Target, a NUDIX hydrolase from Streptomyces: MHEDTDYAAPGHRRIGGQLLIRNDAGHVLLVRPSYKPGWIMPGGGALPDEGALAAASREAHQETSLTIKVRRFLLVDRIPANPESGAVEGYNVVFDGGVLAADAISEITLPKARPGREPELLDFKFVHPDDLVAHCEPYHLRRVTAALAVLTNALAPQYLELGRPVTNLDEEHGRA

Starting antibody Fv, heavy and light variable domains, each numbered sequentially along its own chain: VH: DVQLQESGPGLVKPSQSLSLTCSVTGYSITGPFAWNWIRQFPGNKLEWMGYILYEEQTSYNPSLKNRVSITRDTSKNQFFLKLNSVTAEDTARYYCTRMGVEDSYWGQGTLVTVSA VL: DIVMTQSQKFMSTSVGDRVSITCKASQNVEDYLAWYQQKPGQSPKLLIYSASNRYTGVPDRFTGSGSGTDFTLTINNMKSEDLADYFCQQISSTPYTFGAGTKLELK

Co-folded model of the target and the binder:
Amino acid sequence: MHEDTDYAAPGHRRIGGQLLIRNDAGHVLLVRPSYKPGWIMPGGGALPDEGALAAASREAHQETSLTIKVRRFLLVDRIPANPESGAVEGYNVVFDGGVLAADAISEITLPKARPGREPELLDFKFVHPDDLVAHCEPYHLRRVTAALAVLTNALAPQYLELGRPVTNLDEEHGRA
Amino acid sequence: DVQLQESGPGLVKPSQSLSLTCSVTGYSITGPFAWNWIRQFPGNKLEWMGYILYEEQTSYNPSLKNRVSITRDTSKNQFFLKLNSVTAEDTARYYCTRMGVEDSYWGQGTLVTVSA
Amino acid sequence: DIVMTQSQKFMSTSVGDRVSITCKASQNVEDYLAWYQQKPGQSPKLLIYSASNRYTGVPDRFTGSGSGTDFTLTINNMKSEDLADYFCQQISSTPYTFGAGTKLELK
């Protein structure tokens, strides 16, 4: 059992933190990265020895210029490695970032690009939940939708893989 | 604007099943909300009967002792109540709702009378 | 099941009064508490969500307070249009449950 793991040199996993942030109409704040398809919740990867909550707060601030109070834990979404893109496997932790008032929204500022380079974020938008399908890649659509469901229906926090609830051990073992 | 409207027979005989439809406009029932049935008895008591979530997970009031089922048809943007083995005690005004932590939308309600 | 108790079924009041309606939960529901208003022939309408937040369009004379097990809906400067039944509801856990209601009447 333990012979396949090394406690001194564990496997590498990316840890990310994201915030579910809404306006007072309940629309979801999404950002458009330049480096991958689709719109995503604000957030990003944790630094070494940084927790997912701290990463969510830090990255959301870098991406919006606002100080966002991080609230309850909503879900964890495990993402497998992507051999085609070279992306490593990881876990994304989603927290509630609350509701922004109109005056805070007017102050959102995307980070500036370095000279001669494309900005890391191209745009931001508040998206009605019915329109998420037109903005998000399927796995991220499922993640945002699940985060909203946990928040708006007072559900227990969820564990997801590729945005899907893991509810059947036979399906999980069959894929192993 | 989210609007909900109940429909179905107003009179049901004892021991039969009550079936109601909620037609939703202004929002997709595949959105991340719970779609509920609530009834109000004579004397104004309100009882939550159950919900169906956007992924078709359901939760039912145990007081209904497995007599209730809630289903949906996303192509028609409708969800349904079925209550089996009804008695006169099931006479009530039945509402469908999108009810969450921060908002609540209700239909007008439909009166269902259970009588021989 | 979490029992929601509204100890007064009726309350007599006058226009201009400050009115307080109480609701007690049998277990801690945190702030997962809503207040509804219902007038004859109408469906319930949400007034207060999360114990203290006014829903859109609700006049500021309505305030909610409390957390945990003890909750209060207060109407400042009561108006004739506020004569209605008032229900509290918990959505902390299923089955979601309502209080029996408090009817607000003129003296």
């Amino acid at each position: 059992m333990h012979e396949d793991t090394d406690y001194a040199a564990p496997g590498h996993r990316r840890i990310g933190g994201q915030l579910l942030i809404r306006n007072d109409a309940g629309h979801v704040l999404l950002v458009r990265p330049s480096y991958k398809p689709g719109w995503i919740m604000p957030g990003g990867g944790a630094l070494p020895d940084e927790g997912a909550l701290a990463a969510a707060s830090r990255e959301a601030h870098q991406e919006t210029s606002l100080t966002i109070k991080v609230r309850r834990f909503l879900l964890v979404d495990r993402i497998p490695a992507n051999p085609e893109s070279g992306a490593v496997e990881g876990y994304n932790v989603v927290f509630d970032g609350g509701v922004l008032a109109a005056d805070a929204i007017s102050e959102i500022t995307l980070p500036k690009a370095r000279p001669g380079r494309e900005p890391e974020l191209l745009d931001f938008k508040f998206v009605h939940p019915d329109d998420l399908v037109a903005h998000c890649e399927p796995y991220h659509l499922r993640r945002v939708t699940a985060a909203l469901a946990v928040l708006t229906n007072a559900l227990a926090p969820q564990y997801l893989e590729l945005g899907r609830p893991v509810t059947n051990l036979d399906e999980e073992h069959g894929r192993a | 604007d989210v609007q909900l409207q109940e429909s179905g027979p107003g009179l049901v005989k004892p021991s039969q099943s009550l079936s109601l439809t909620c037609s939703v406009t202004g929002y997709s029932i595949t959105g991340p909300f719970a779609w509920n049935w609530i009834r109000q008895f004579p004397g104004n008591k309100l009882e939550w009967m159950g919900y169906i979530l956007y992924e078709e997970q359901t939760s039912y009031n145990p007081s209904l002792k497995n007599r209730v089922s809630i289903t949906r048809d996303t192509s028609k943007n409708q969800f349904f109540l079925k209550l089996n083995s009804v008695t006169a005690e099931d006479t009530a005004r039945y509402y469908c709702t999108r009810m969450g932590v921060e908002d609540s939308y209700w239909g007008q309600g439909t009166l269902v009378t259970v009588s021989a | 099941d979490i029992v929601m108790t509204q100890s007064q079924k009726f309350m007599s009041t006058s226009v201009g009064d400050r009115v307080s309606i109480t609701c007690k939960a049998s277990q801690n529901v945190e702030d997962y508490l809503a207040w509804y208003q219902q007038k004859p022939g109408q469906s319930p309408k949400l007034l207060i969500y999360s114990a203290s937040n006014r829903y859109t369009g609700v006049p500021d004379r309505f305030t909610g307070s409390g957390s945990g097990t003890d909750f209060t809906l207060t109407i400042n400067n009561m108006k004739s249009e506020d004569l209605a039944d008032y229900f509290c509801q918990q959505i902390s856990s299923t089955p979601y449950t309502f209080g029996a209601g408090t009817k607000l009447e003129l003296k």

Every structure and every statement about binding in this section was computed, and none was tested at the bench.

### Heavy L53F

The first mutant carried the substitution L53F in CDR-H2 of the heavy chain, and its predicted binding to the target was much weaker than that of the parent, here the starting design. In the parent, heavy L53 lay at the margin of the interface, making only slight contact with the target's N153 and L155. With F53 in its place, the model no longer settled on a reliable arrangement of the two proteins, so no new contacts could be read. Phenylalanine is bulkier than leucine, and one possible reason is that the space beside N153 and L155 did not accommodate the larger ring. The starting design remained the parent.

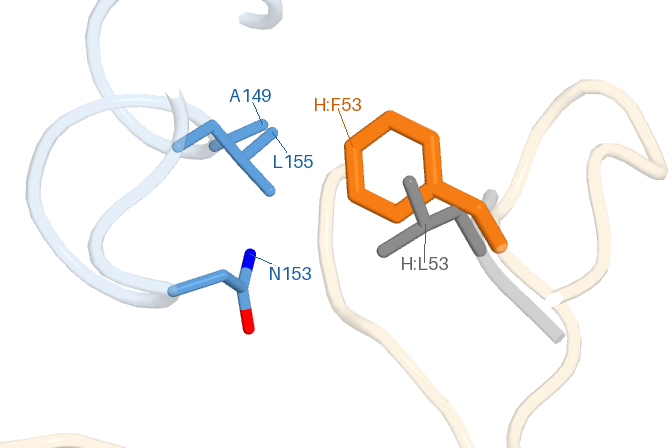
Heavy L53F laid onto the pose of the earlier design, with the old side chain in gray, the new one in orange and the target's A149, N153 and L155 in blue. In every panel, a dashed line is a polar contact in that particular model; the description keeps to bonds found in a majority of the models.

### Heavy F33D

For F33D, in CDR-H1 of the heavy chain, the model expected binding to fall steeply. The parent's F33 rested its aromatic ring against the target's T152. Aspartate is smaller and negatively charged, and with it the predicted complex lost its definition. The likely reason is that a charged carboxylate could not replace the nonpolar contact that the ring had made with T152. The parent was unchanged.

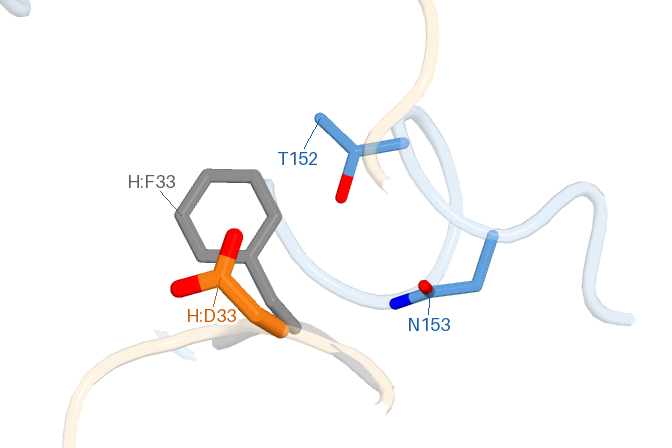
Heavy F33D laid onto the pose of the earlier design, with the target's T152 and N153 drawn.

### Heavy Y27L

The substitution Y27L, also in heavy CDR-H1, was predicted to leave the mutant binding the target about as well as the parent did. Y27 had lain against the target's H128 and D130, whereas L27 made only light contact with the same two residues. The contact between heavy F33 and the target's T152 also dropped out of the model. That so little changed overall suggests that the tyrosine ring contributed little at this edge of the interface, although the contacts alone do not settle the point. As the mutant offered no gain, the starting design was kept as the parent.

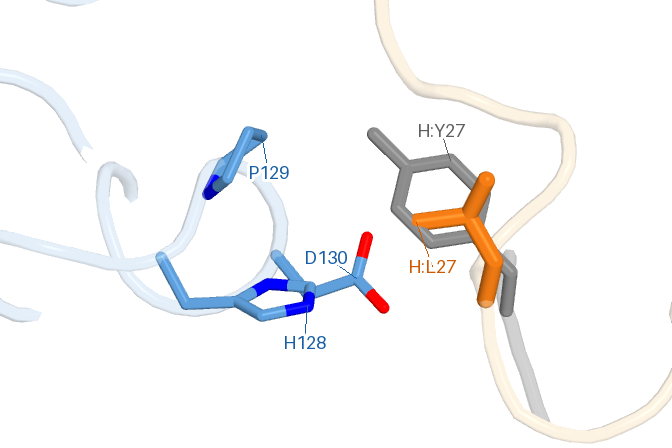
Heavy Y27L, with the target's H128, P129 and D130 drawn.

### Heavy P32G

The P32G mutant was set against the parent, and its predicted binding to the target was found to be far inferior. Heavy P32, in CDR-H1, had been one of the better-connected residues of the parent. Its side chain lay against the target's T145, L148 and A149, while its backbone hydrogen-bonded to T152 and N153. Glycine has no side chain with which to cover that largely nonpolar patch, and its more flexible backbone may also have held the loop less firmly. No dependable complex was predicted for G32, and the parent stood.

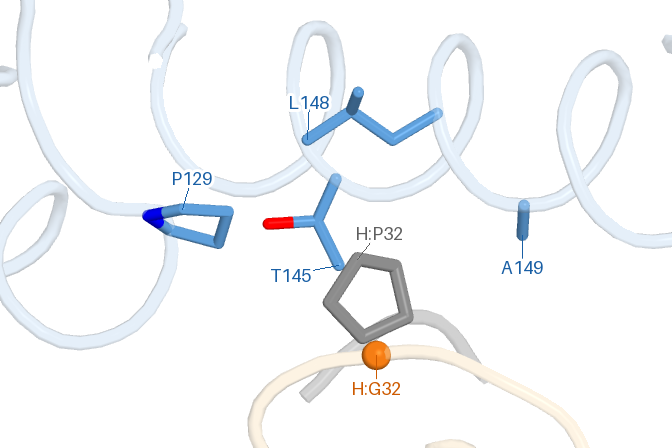
Heavy P32G laid onto the pose of the earlier design, with the target's P129, T145, L148 and A149 drawn.

### Heavy A34H

Relative to the parent, A34H in heavy CDR-H1 seemed strongly to disfavor complex formation with the target, according to the model. A34 had contributed a backbone hydrogen bond to the target's N153. In principle any residue can offer its backbone, but histidine brings a much larger side chain than alanine, and the probable difficulty was one of room near N153. The predicted arrangement of the complex became unreliable, and the substitution was not carried forward.

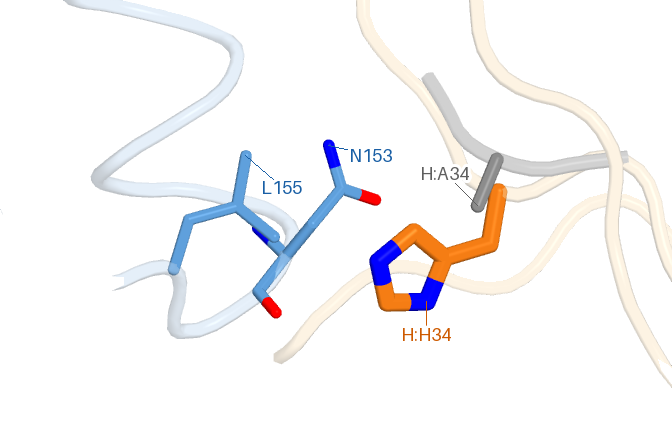
Heavy A34H laid onto the pose of the earlier design, with the target's N153 and L155 drawn.

### Heavy G100N

Predicted affinity after G100N, in CDR-H3 of the heavy chain, stood far below that of the parent. G100 had made only a glancing contact with the target's T152, so the size of the drop cannot be traced to a lost interaction. Asparagine adds a polar side chain where there had been none, and it may have crowded this part of the loop or changed its shape. The model gave no trustworthy placement for N100. The starting design was still the parent.

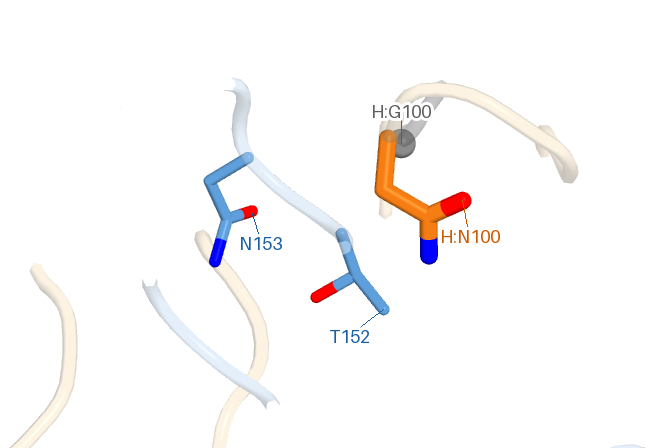
Heavy G100N, with the target's T152 and N153 drawn.

### Heavy Q57R

It was next the Q57R mutant, altered in heavy CDR-H2, whose binding was assessed, and that binding was predicted to be stronger than the parent's. Q57 had made no lasting contact with the target. R57 hydrogen-bonded to the target's Q158. The longer arginine side chain, rich in hydrogen-bonding groups, probably reached a polar partner that glutamine had left unused. The Q57R mutant became the new parent.

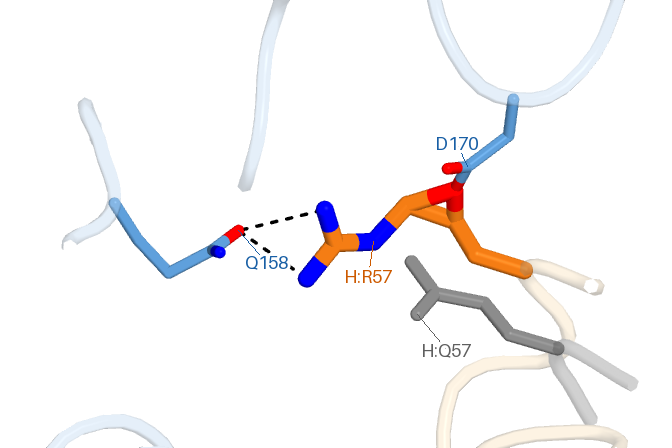
Heavy Q57R, with the target's Q158 and D170 drawn.

### Light Y32R

For Y32R, in CDR-L1 of the light chain, the model expected binding to fall by a wide margin. In the parent, light Y32 hydrogen-bonded to the target's R72 and lay against A154. Replacing it with arginine set a second positive charge near R72 and removed the aromatic ring. Repulsion between the two like charges is a plausible cause, and the predicted complex was no longer well defined. The Q57R design was retained as the parent.

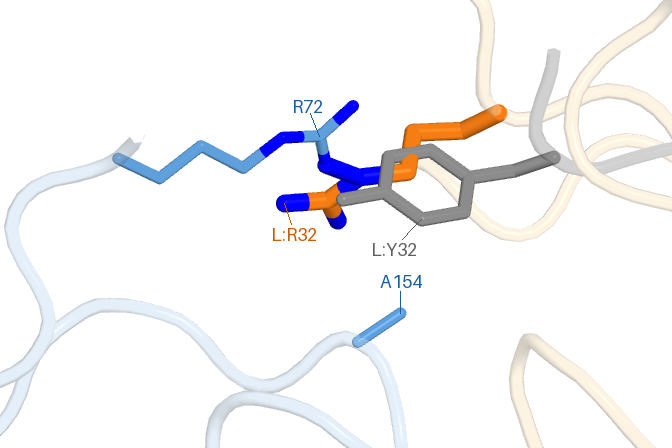
Light Y32R, with the target's R72 and A154 drawn.

### Light Y32P

At the same light-chain position, Y32P was predicted to make the mutant bind the target much worse than the parent did. P32 kept only a faint contact with the target's A154, and the hydrogen bond to R72 was gone. Proline has neither a hydroxyl group nor an aromatic ring, so it could supply neither part of what tyrosine had provided. The loss probably reflects that, and the parent was not replaced.

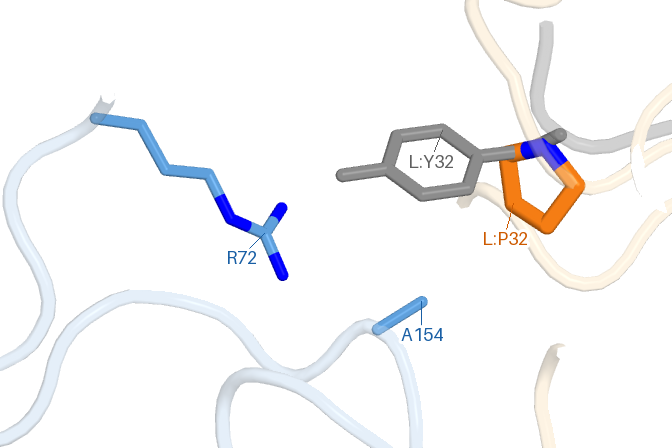
Light Y32P, with the target's R72 and A154 drawn.

### Heavy P32E

The P32E mutant returned to heavy CDR-H1, and against the parent its predicted binding was greatly inferior. P32 still covered the target's T145, L148 and A149 and still hydrogen-bonded through its backbone to T152 and N153. Glutamate is larger than proline but carries a negative charge, which is poorly suited to burial against L148 and A149. That mismatch is the likeliest reason that no dependable complex was modelled. The parent remained in place.

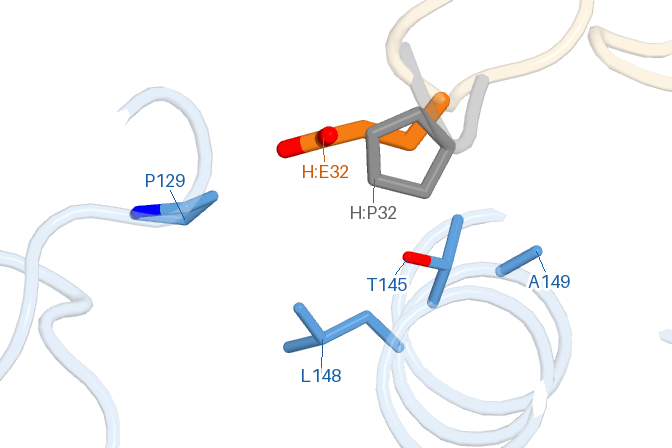
Heavy P32E laid onto the pose of the earlier design, with the target's P129, T145, L148 and A149 drawn.

### Heavy R57H

Relative to the parent, R57H in heavy CDR-H2 seemed markedly to disfavor complex formation in the model. R57 had hydrogen-bonded to the target's Q158. H57, with its shorter side chain, lay against N168 instead, and the bond to Q158 was lost. That loss is probably part of the explanation but may not be all of it, since the original Q57 had also lacked a steady contact and the deficit here was large. Arginine was kept at position 57.

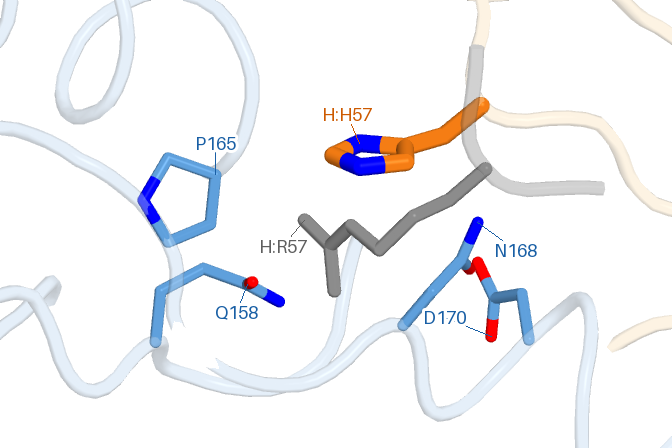
Heavy R57H, with the target's Q158, P165, N168 and D170 drawn.

### Heavy F33N

Predicted affinity after F33N, in heavy CDR-H1, stood far below that of the parent. Asparagine is polar but uncharged, so this substitution removed the aromatic ring without adding a charge. The contact of F33 with the target's T152 was not replaced by any that could be read with confidence. As F33D had also fared badly, the absence of the ring seems a more likely common cause than charge alone. The parent was unaltered.

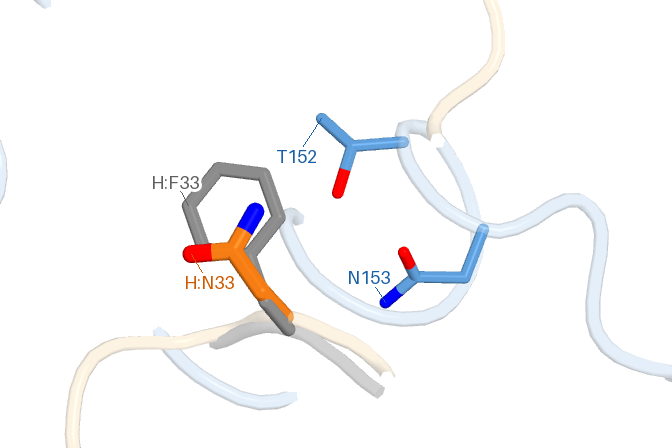
Heavy F33N, with the target's T152 and N153 drawn.

### Heavy Y51N

It was the Y51N mutant, changed in heavy CDR-H2, whose binding was then assessed, and the model placed it far below the parent. Y51 had only brushed the target's L155, yet with N51 the predicted complex lost its definition. A small polar side chain is a poor partner for leucine, which may account for some of the effect. So slight a contact does not explain a fall of this size. The parent carried over unchanged.

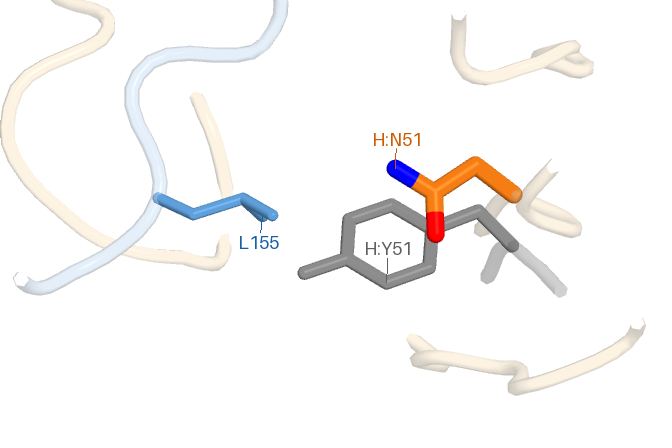
Heavy Y51N, with the target's L155 drawn.

### Light Y96H

For Y96H, in CDR-L3 of the light chain, the model expected binding to rise. The direct contacts at this position did not show why. The side chain of Y96 had hydrogen-bonded to the backbone of the target's N153, whereas H96 made no steady contact. The antibody also shifted on the target, and the salt bridge between heavy E102 and the target's R22 was lost. In exchange, heavy L53 and R57 came to lie against L169, and the R57 side chain hydrogen-bonded to the backbone of T167. These gains may have outweighed the losses. The mutant became the new parent.

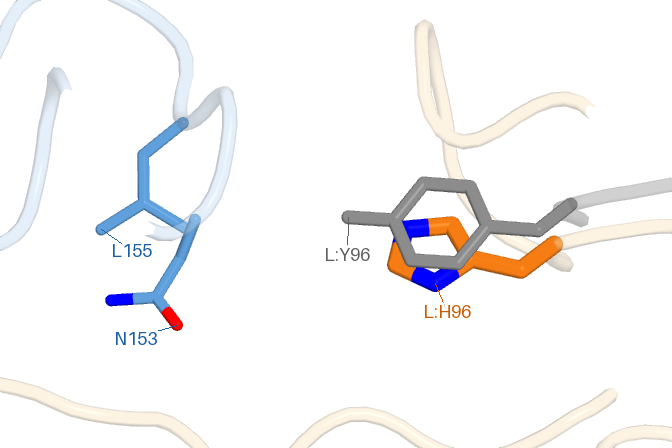
Light Y96H, with the target's N153 and L155 drawn.

### Heavy P32F

The substitution P32F, in heavy CDR-H1, was predicted to make the mutant bind the target better than the parent did. F32 covered the target's P129, L148, A149 and T152 and kept its backbone hydrogen bond to N153, although the contact with T145 and the backbone bond to T152 were lost. The antibody shifted again. Heavy A34 gained a contact with N153, while L53 and R57 moved off L169 and V101 moved off N153. A large nonpolar ring probably suited this patch better than the smaller proline. The P32F mutant was adopted as the parent.

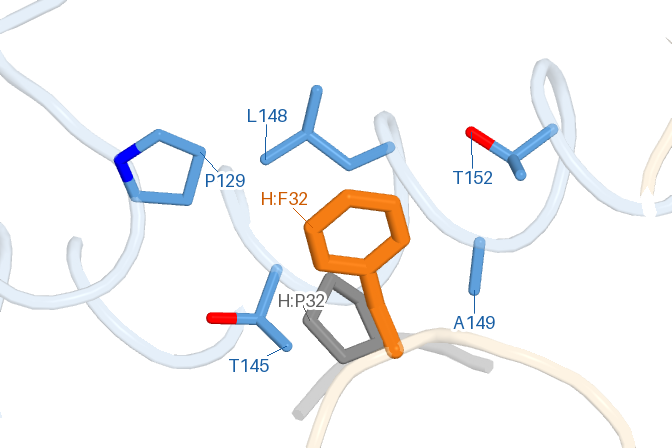
Heavy P32F, with the target's P129, T145, L148, A149 and T152 drawn.

### Heavy V101P

The V101P mutant, altered in heavy CDR-H3, was compared with the parent, and its predicted binding was far inferior. V101 had shared a backbone-to-backbone hydrogen bond with the target's T152 and had lain against T152 and A154. P101 kept only the contact with T152. The antibody shifted, L53 and R57 again met L169, and E102 regained its salt bridge with R22, but these gains did not compensate. Proline constrains the backbone and lacks the usual N–H group, so it was probably ill suited to a position that bound through its backbone. Valine was retained.

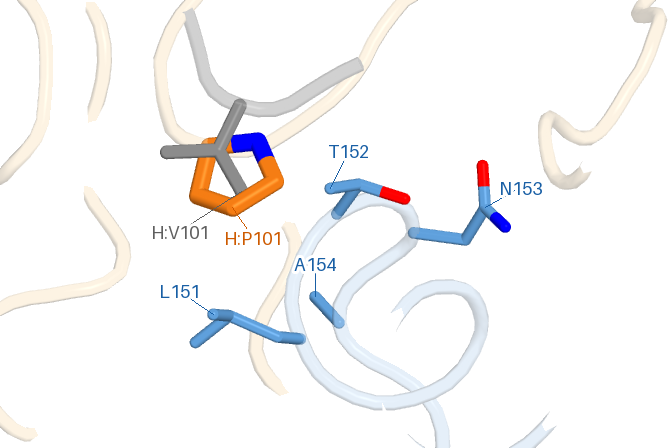
Heavy V101P, with the target's L151, T152, N153 and A154 drawn.

### Heavy Y51F

Relative to the parent, Y51F in heavy CDR-H2 seemed to favor complex formation with the target, by the model's estimate. Y51 had by then lain against the target's L155. F51 lay against L169 instead, and heavy L53, R57 and S59 also made contact with L169. Phenylalanine keeps the aromatic ring but lacks the polar hydroxyl, which probably suited it better to a leucine. The Y51F mutant was carried forward.

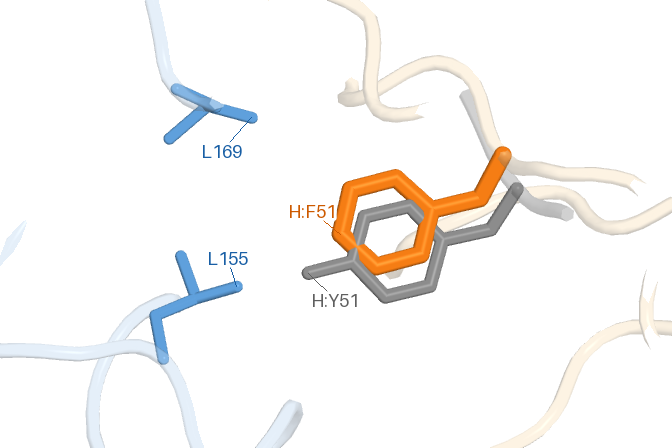
Heavy Y51F, with the target's L155 and L169 drawn.

### The final design

The last parent was the best design overall, with predicted binding far better than that of the starting design. It combined heavy P32F, Y51F and Q57R with light Y96H: VH: DVQLQESGPGLVKPSQSLSLTCSVTGYSITGFFAWNWIRQFPGNKLEWMGFILYEERTSYNPSLKNRVSITRDTSKNQFFLKLNSVTAEDTARYYCTRMGVEDSYWGQGTLVTVSA VL: DIVMTQSQKFMSTSVGDRVSITCKASQNVEDYLAWYQQKPGQSPKLLIYSASNRYTGVPDRFTGSGSGTDFTLTINNMKSEDLADYFCQQISSTPHTFGAGTKLELK

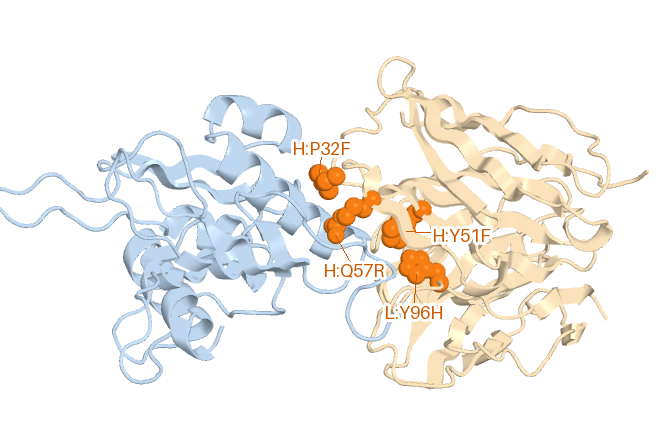
The whole final complex, with the target in pale blue, the binder in pale orange and the side chains that differ from the start as orange spheres.

### What this target wants from a binder

The predictions favor a heavy chain that presents nonpolar, largely aromatic side chains to the target's L148, A149, T152 and L169. At heavy 32 a large aromatic residue was preferred, while glycine and glutamate both failed. Heavy 33 should stay aromatic, since neither aspartate nor asparagine could stand in for phenylalanine. Heavy 51 also favored a ring, with phenylalanine ahead of tyrosine and asparagine far behind.

Other positions called for restraint. Alanine at heavy 34 and glycine at heavy 100 did not tolerate the larger residues tried, and leucine at heavy 53 was preferred to phenylalanine, though that comparison was made only in the starting design. Valine at heavy 101 supported a backbone hydrogen bond to T152, and proline should be avoided there.

Polar groups paid off where the target offered them a partner. Arginine at heavy 57 reached Q158 and the backbone of T167, which histidine did not. Tyrosine at light 32 served both R72 and A154, and neither arginine nor proline replaced it. Histidine at light 96 was favored over tyrosine, but its benefit appeared only through contacts elsewhere, so the reason remains uncertain. Heavy 27 seemed tolerant, at least of leucine.